# Redesigning a minibinder against ribosomal protein uL6

The binder covers a largely helical surface of large ribosomal subunit protein uL6 from Persephonella marina, where small and nonpolar side chains lie among glutamines, lysines and arginines. All structures and binding effects described here come from computation, and none is measured.

Target sequence: MSRIGKKPIDIPKGVEVKVGEGNFVTVKGPKGELSYKFNPELKINVEENQVKVERPNDSSFMRAIHGTTRALIANMIKGVTEGFTVELEIVGIGYRANMKGKAIELQLGYSHPIHFEPPEGVQIAVEGNIIKVSGIDKQKVGQVAAKIRDFRKPDPYKGKGIRYKGEVIKLKAGKSVGK

Starting binder, 77 residues: MKFKIEKISEEEGKKRFRISFYVFDPPPFDDFIYFIELEVTENGIELVNLRPPDGFDEETIEDLVDFFEQALKEYLQ

At the start, binder loop residues Val23, Phe24 and Phe56 cover the patch around target Thr68 and Leu72, while the binder's helix runs past target Phe61 and Arg63. Every replacement is in the binder, and each mutant is built from and compared with the baseline, the best design so far.

## 1. Asp57→Gln/Thr60→Gln/Phe67→Thr

With these replacements, the modelled complex seems far more loosely bound. No reliable pose emerges. In the baseline, Asp57 and Thr60 bond to target Lys6, and Phe67 rests against target Ser60, Phe61 and Ala64. Losing either the charge pairing or the aromatic cover could matter.

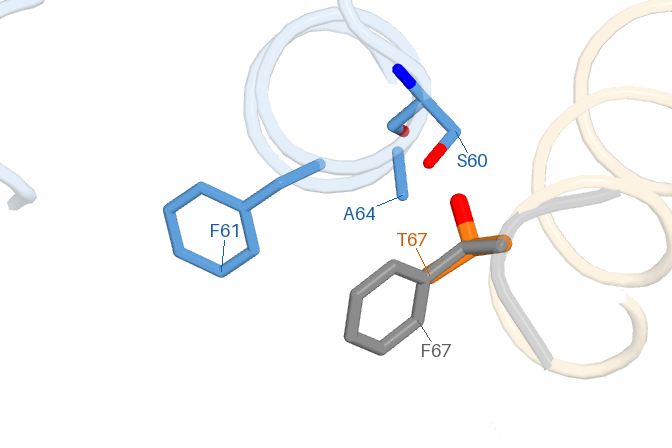
Phe67→Thr on the earlier pose, with the old side chain gray, the new one orange, and target Ser60, Phe61 and Ala64 blue. The close-ups each come from a single predicted structure, whose polar contacts are dashed; the text counts only contacts that most of the models share.

## 2. Ile33→Thr/Gly55→Phe/Phe56→Met/Asp66→Gly

This set takes predicted binding down from the baseline. The pose shifts, and Phe55 reaches target Ala71 and Asn75, but Met56 keeps only target Thr68. Thr33 loses target Gln143, and Gly66 gives up a salt bridge to target Arg63. The new ring apparently cannot offset these losses.

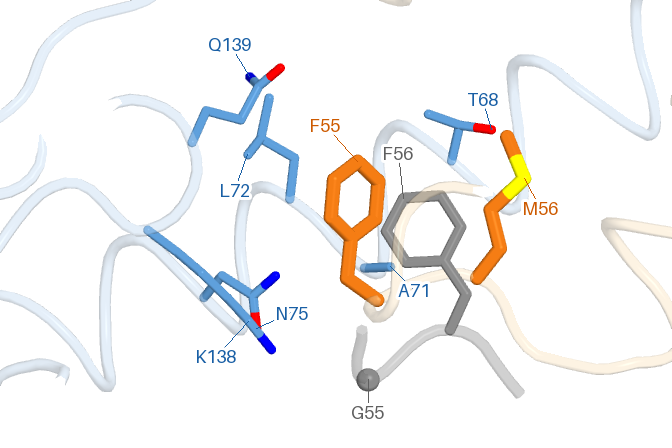
Gly55→Phe/Phe56→Met near target Thr68, Ala71 and Asn75.

## 3. Pro27→Ala/Leu64→Arg

Under this pair, computed binding is much worse, and the binder's placement is uncertain. Neither original residue makes much contact, although helical Leu64 grazes target Ala64 and Thr68. A long, charged arginine may fit poorly there, or removing proline may loosen its loop.

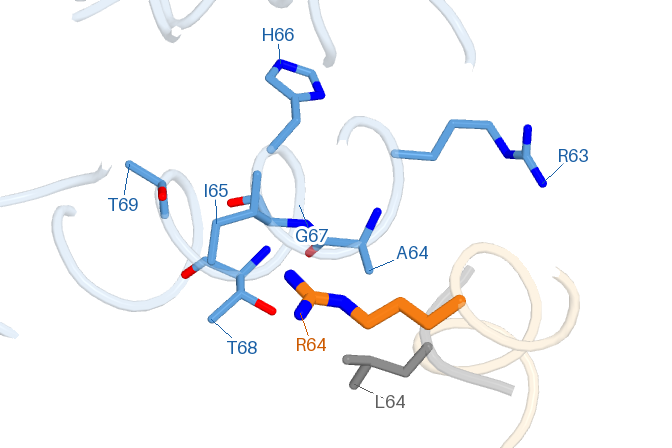
Leu64→Arg on the earlier pose, near target Ala64 and Thr68.

## 4. Asp54→Asn/Phe56→Gln

The predicted verdict on this pair is sharply reduced binding, with no dependable pose. Asp54 only brushes target Lys138, whereas Phe56 lies against target Thr68 and Ala71. Trading that ring for a polar amide is the likelier cause, though it is not tested alone.

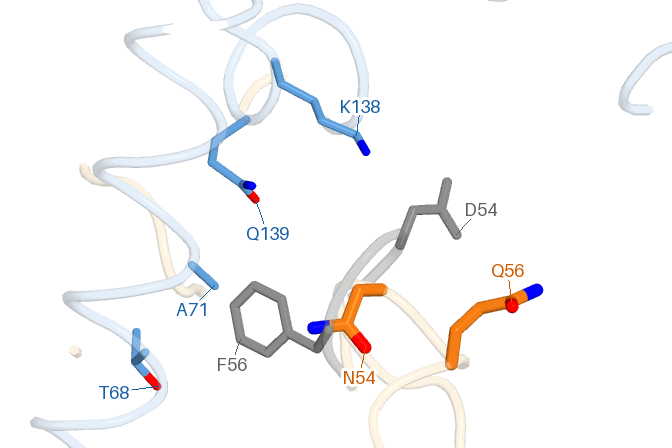
Asp54→Asn/Phe56→Gln on the earlier pose, near target Thr68, Ala71 and Lys138.

## 5. Asp25→Gly/Arg51→Thr/Phe56→His/Asp63→Ser

It would seem that these replacements leave predicted affinity far lower. The new contacts are unresolved. Serine cannot reproduce the salt bridge from binder Asp63 to target Arg63, histidine is more polar than Phe56, and glycine may slacken the loop at target Tyr36.

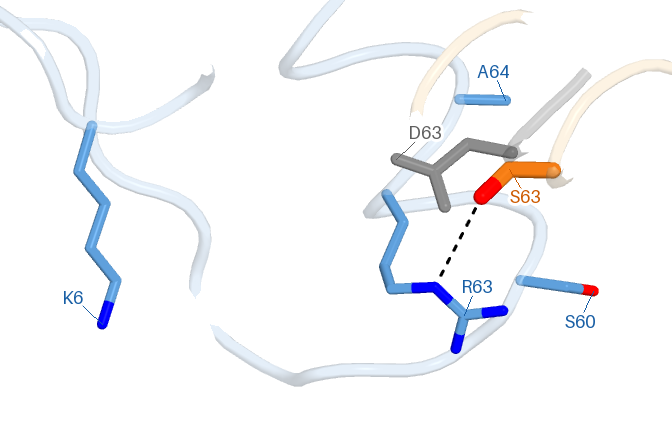
Asp63→Ser near target Ser60, Arg63 and Ala64.

## 6. Asp63→Pro/Phe67→Gln

With these two helix replacements, the computed complex seems much looser and has no trustworthy pose. They remove the acid paired with target Arg63 and the ring against target Phe61. Proline may also distort the helix.

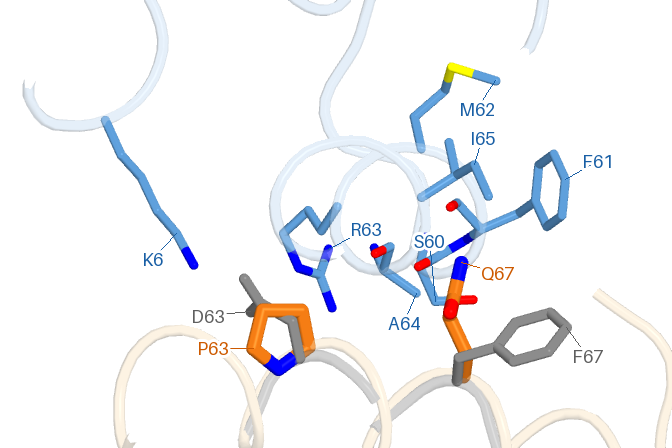
Asp63→Pro/Phe67→Gln on the earlier pose, near target Phe61 and Arg63.

## 7. Pro26→Glu/Gln70→Glu

This pair moves predicted binding up and replaces the starting design as the baseline. On the helix, Gln70 hardly reaches target Ser60, but Glu70 sits against it and forms a hydrogen bond. Position 26 has no lasting contact either way, so the carboxylate, a good hydrogen bond acceptor, is a plausible contributor.

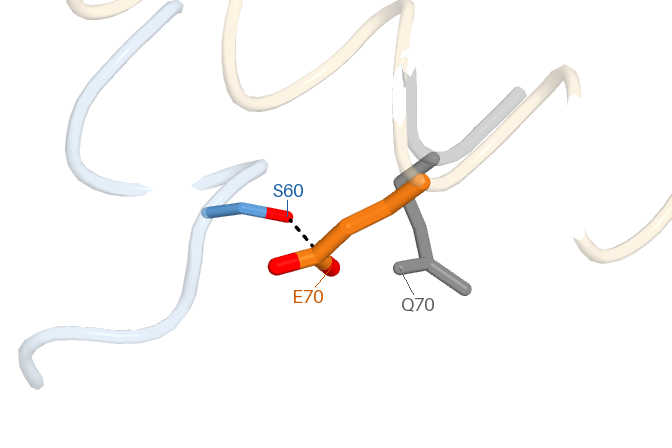
Gln70→Glu beside target Ser60.

## 8. Phe24→His/Phe29→Val/Asp31→Ser/Phe56→Arg

Under these loop replacements, expected binding is far worse, with no settled pose. Baseline Phe24 and Phe56 both meet target Leu72, Phe29 lies against target Phe116, and Asp31 pairs with target Lys147. Losing so much nonpolar surface along with a salt bridge probably undermines the interface.

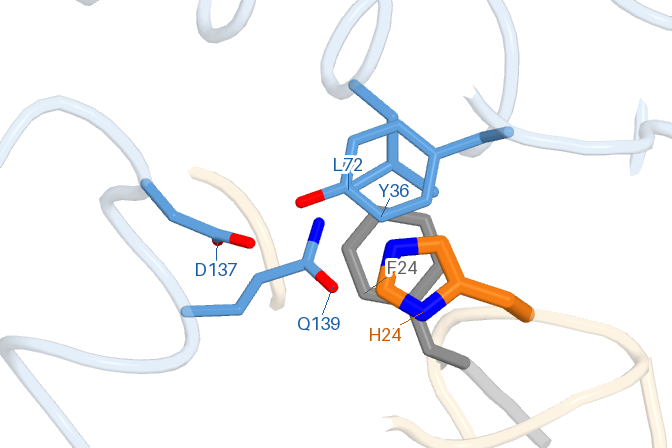
Phe24→His near target Tyr36, Leu72 and Gln139.

## 9. Asp25→Glu/Pro27→Glu

The computed verdict on this pair is essentially unchanged binding, so the baseline stays. Glu27 gains a hydrogen bond to target Gln143. However, position 25 exchanges its backbone hydrogen bond with target Tyr36 for a glancing contact with target Lys37, and binder Thr60 loses its bond to target Lys6. These effects may cancel.

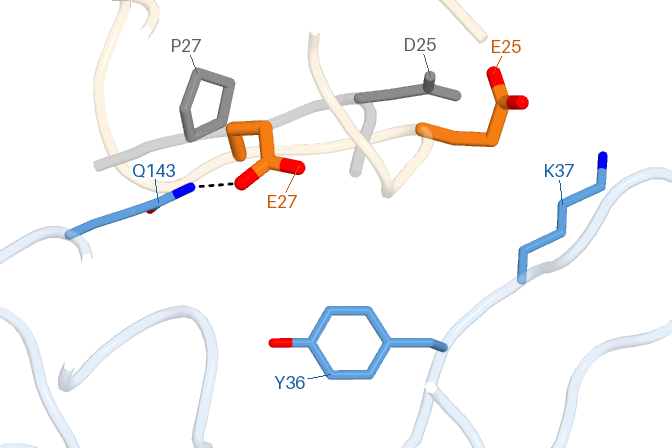
Asp25→Glu/Pro27→Glu near target Tyr36, Lys37 and Gln143.

## 10. Tyr34→Phe/Arg51→Thr/Phe56→Ile

This set appears to leave modelled affinity much lower, and the pose is unreliable. Phe34 lacks the hydroxyl that presumably bonds Tyr34 to target Gln139, while Arg51 has no stable contact to lose. Isoleucine is hydrophobic, but may not span target Thr68, Ala71 and Leu72 as the flat ring does.

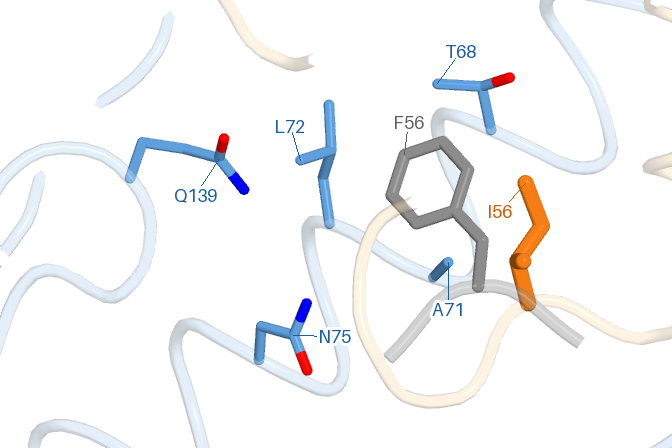
Phe56→Ile near target Thr68, Ala71 and Leu72.

## 11. Val23→Asp/Phe24→Tyr

With this pair, the predicted complex seems more loosely bound. Tyr24 keeps the phenylalanine's partners, but Asp23 loses target Thr68 and Gln139, retaining only target Leu72. Nearby, binder Phe29 and Asp31 also lose contacts. A charge probably suits valine's largely nonpolar site poorly.

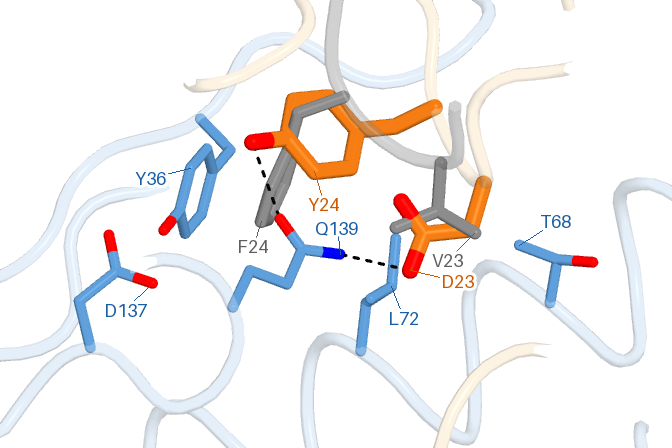
Val23→Asp/Phe24→Tyr near target Tyr36, Thr68 and Leu72.

## 12. Phe32→Pro/Ile33→Gln

These replacements bring computed binding up, and both are carried forward. The contacts do not explain the gain. Position 32 has no consistent partner before or after, strand residue 33 keeps target Gln143 but loses target Ala146, and binder Glu59 leaves target Lys6.

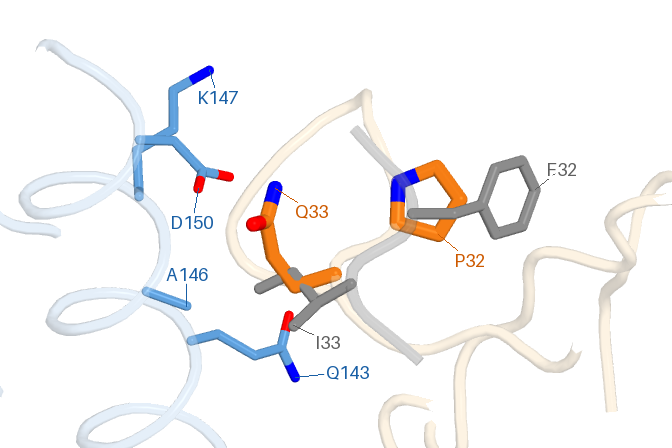
Phe32→Pro/Ile33→Gln near target Gln143 and Ala146.

## 13. Asp25→Glu/Glu26→Ala/Pro53→Glu

Under this set, predicted binding is better, giving a new baseline. Asp25 has no regular partner by now, whereas Glu25 lies along target Lys37 through Pro40 and bonds backbone to backbone with that lysine. Positions 26 and 53 still contact little or nothing.

The pose shifts: binder Met1 gains target Phe61 and Ile65, while binder Phe29 leaves target Phe116. Asp25→Glu also appears in mutant 9 without a gain, so any benefit of its longer reach seems to depend on context.

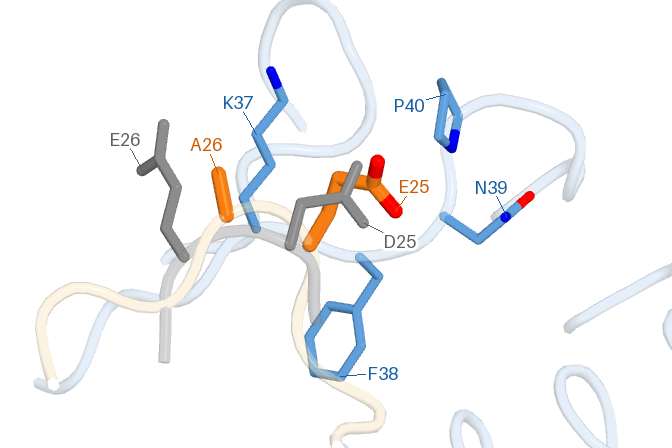
Asp25→Glu/Glu26→Ala near target Lys37 through Pro40, with the old binder laid onto the new pose.

## 14. Ile5→Val/Glu25→Asp/Asp63→Phe/Glu70→Gln

The modelled verdict on these replacements is greatly reduced binding, with no credible pose. Ile5 has no steady target partner, but the other replacements shorten the side chain along target Lys37, remove the salt bridge to target Arg63, and neutralize the acid bonded to target Ser60. Any of them could contribute.

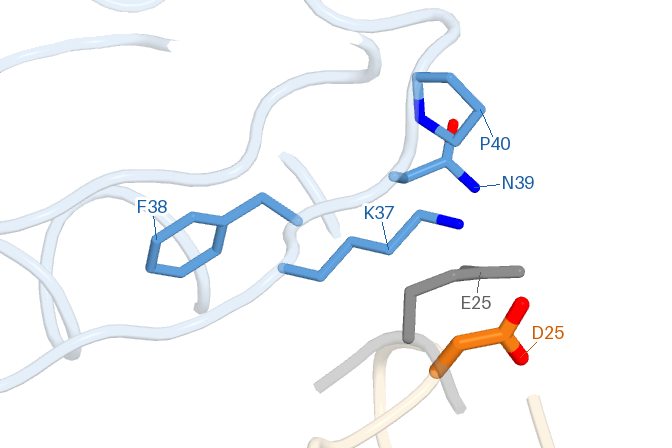
Glu25→Asp near target Lys37, Phe38, Asn39 and Pro40.

## 15. Pro32→Phe/Arg51→Tyr/Asp54→Ala/Glu69→Asp

It would seem that this set leaves predicted affinity higher, and all four replacements are kept. Where Pro32 only skims target Gln143, Phe32 makes a backbone hydrogen bond to it and also lies against target Lys147. Neighbouring Gln33 and Tyr34 gain contacts with target Gln139, perhaps because removing proline lets the strand settle closer.

Ala54 retains the backbone bond to target Asn75 but loses the salt bridge to target Lys138. Position 51 leaves target Tyr164, Glu25 loses some packing, and position 69 stays off the interface.

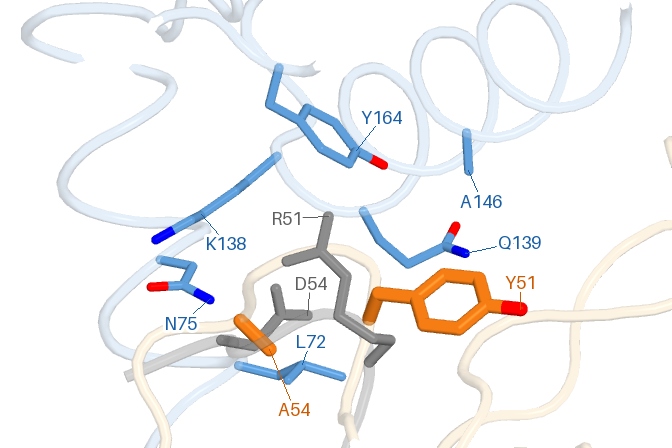
Arg51→Tyr/Asp54→Ala near target Asn75, Lys138 and Tyr164.

## 16. Val23→Asp/Glu25→Tyr/Tyr51→Gln/Pro52→Trp

With these replacements, the computed complex seems far more loosely bound, and the baseline stands. Val23 covers target Phe38, Thr68 and Leu72, but in the shifted pose Asp23 merely grazes the first. Tyr25 loses target Lys37, Trp52 loses target Gly142, and position 51 remains unengaged. Charge at 23 and bulk at 52 are plausible causes.

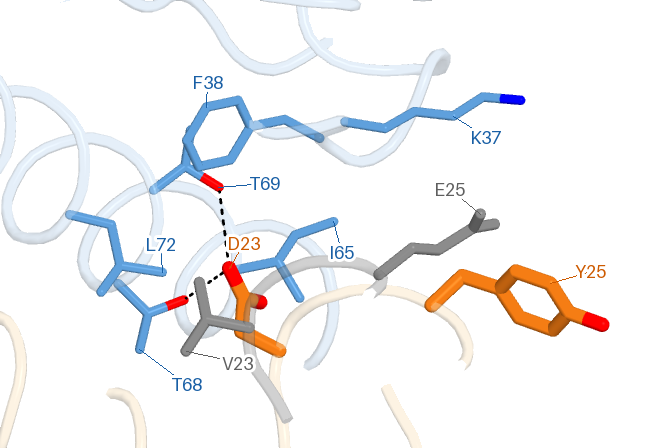
Val23→Asp/Glu25→Tyr near target Lys37, Phe38, Thr68 and Leu72.

## What the target wants

Mutant 15 is the best design, predicted to bind far better than the start, with a confidently modelled interface. Its net replacements are Asp25→Glu/Pro26→Ala/Ile33→Gln/Arg51→Tyr/Pro53→Glu/Asp54→Ala/Glu69→Asp/Gln70→Glu.

Final binder: MKFKIEKISEEEGKKRFRISFYVFEAPPFDDFQYFIELEVTENGIELVNLYPEAGFDEETIEDLVDFFDEALKEYLQ

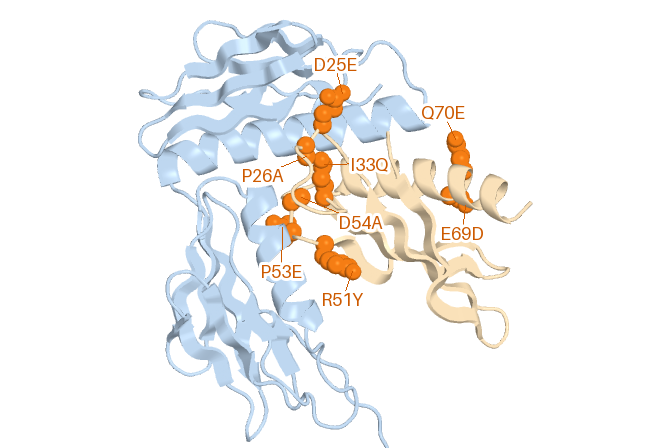
The final complex, with the target pale blue, the binder pale orange, and side chains that differ from the start as orange spheres.

Because replacements always come in groups, preferences at single positions are inferences. The predictions favor nonpolar cover from binder Val23, Phe24 and Phe56 around target Thr68 and Leu72, plus binder Phe67 against target Phe61. They also favor helix acids at 63 and 66 for target Arg63, and at 70 for target Ser60. Binder positions 25, 32, 33 and 54 add backbone hydrogen bonds, with glutamate suiting 25 in the final pose.

The changes to avoid are those seen only in mutants with weaker predicted binding, notably replacing Phe56 or Phe67, removing Asp63, and putting aspartate at 23 or arginine at 64.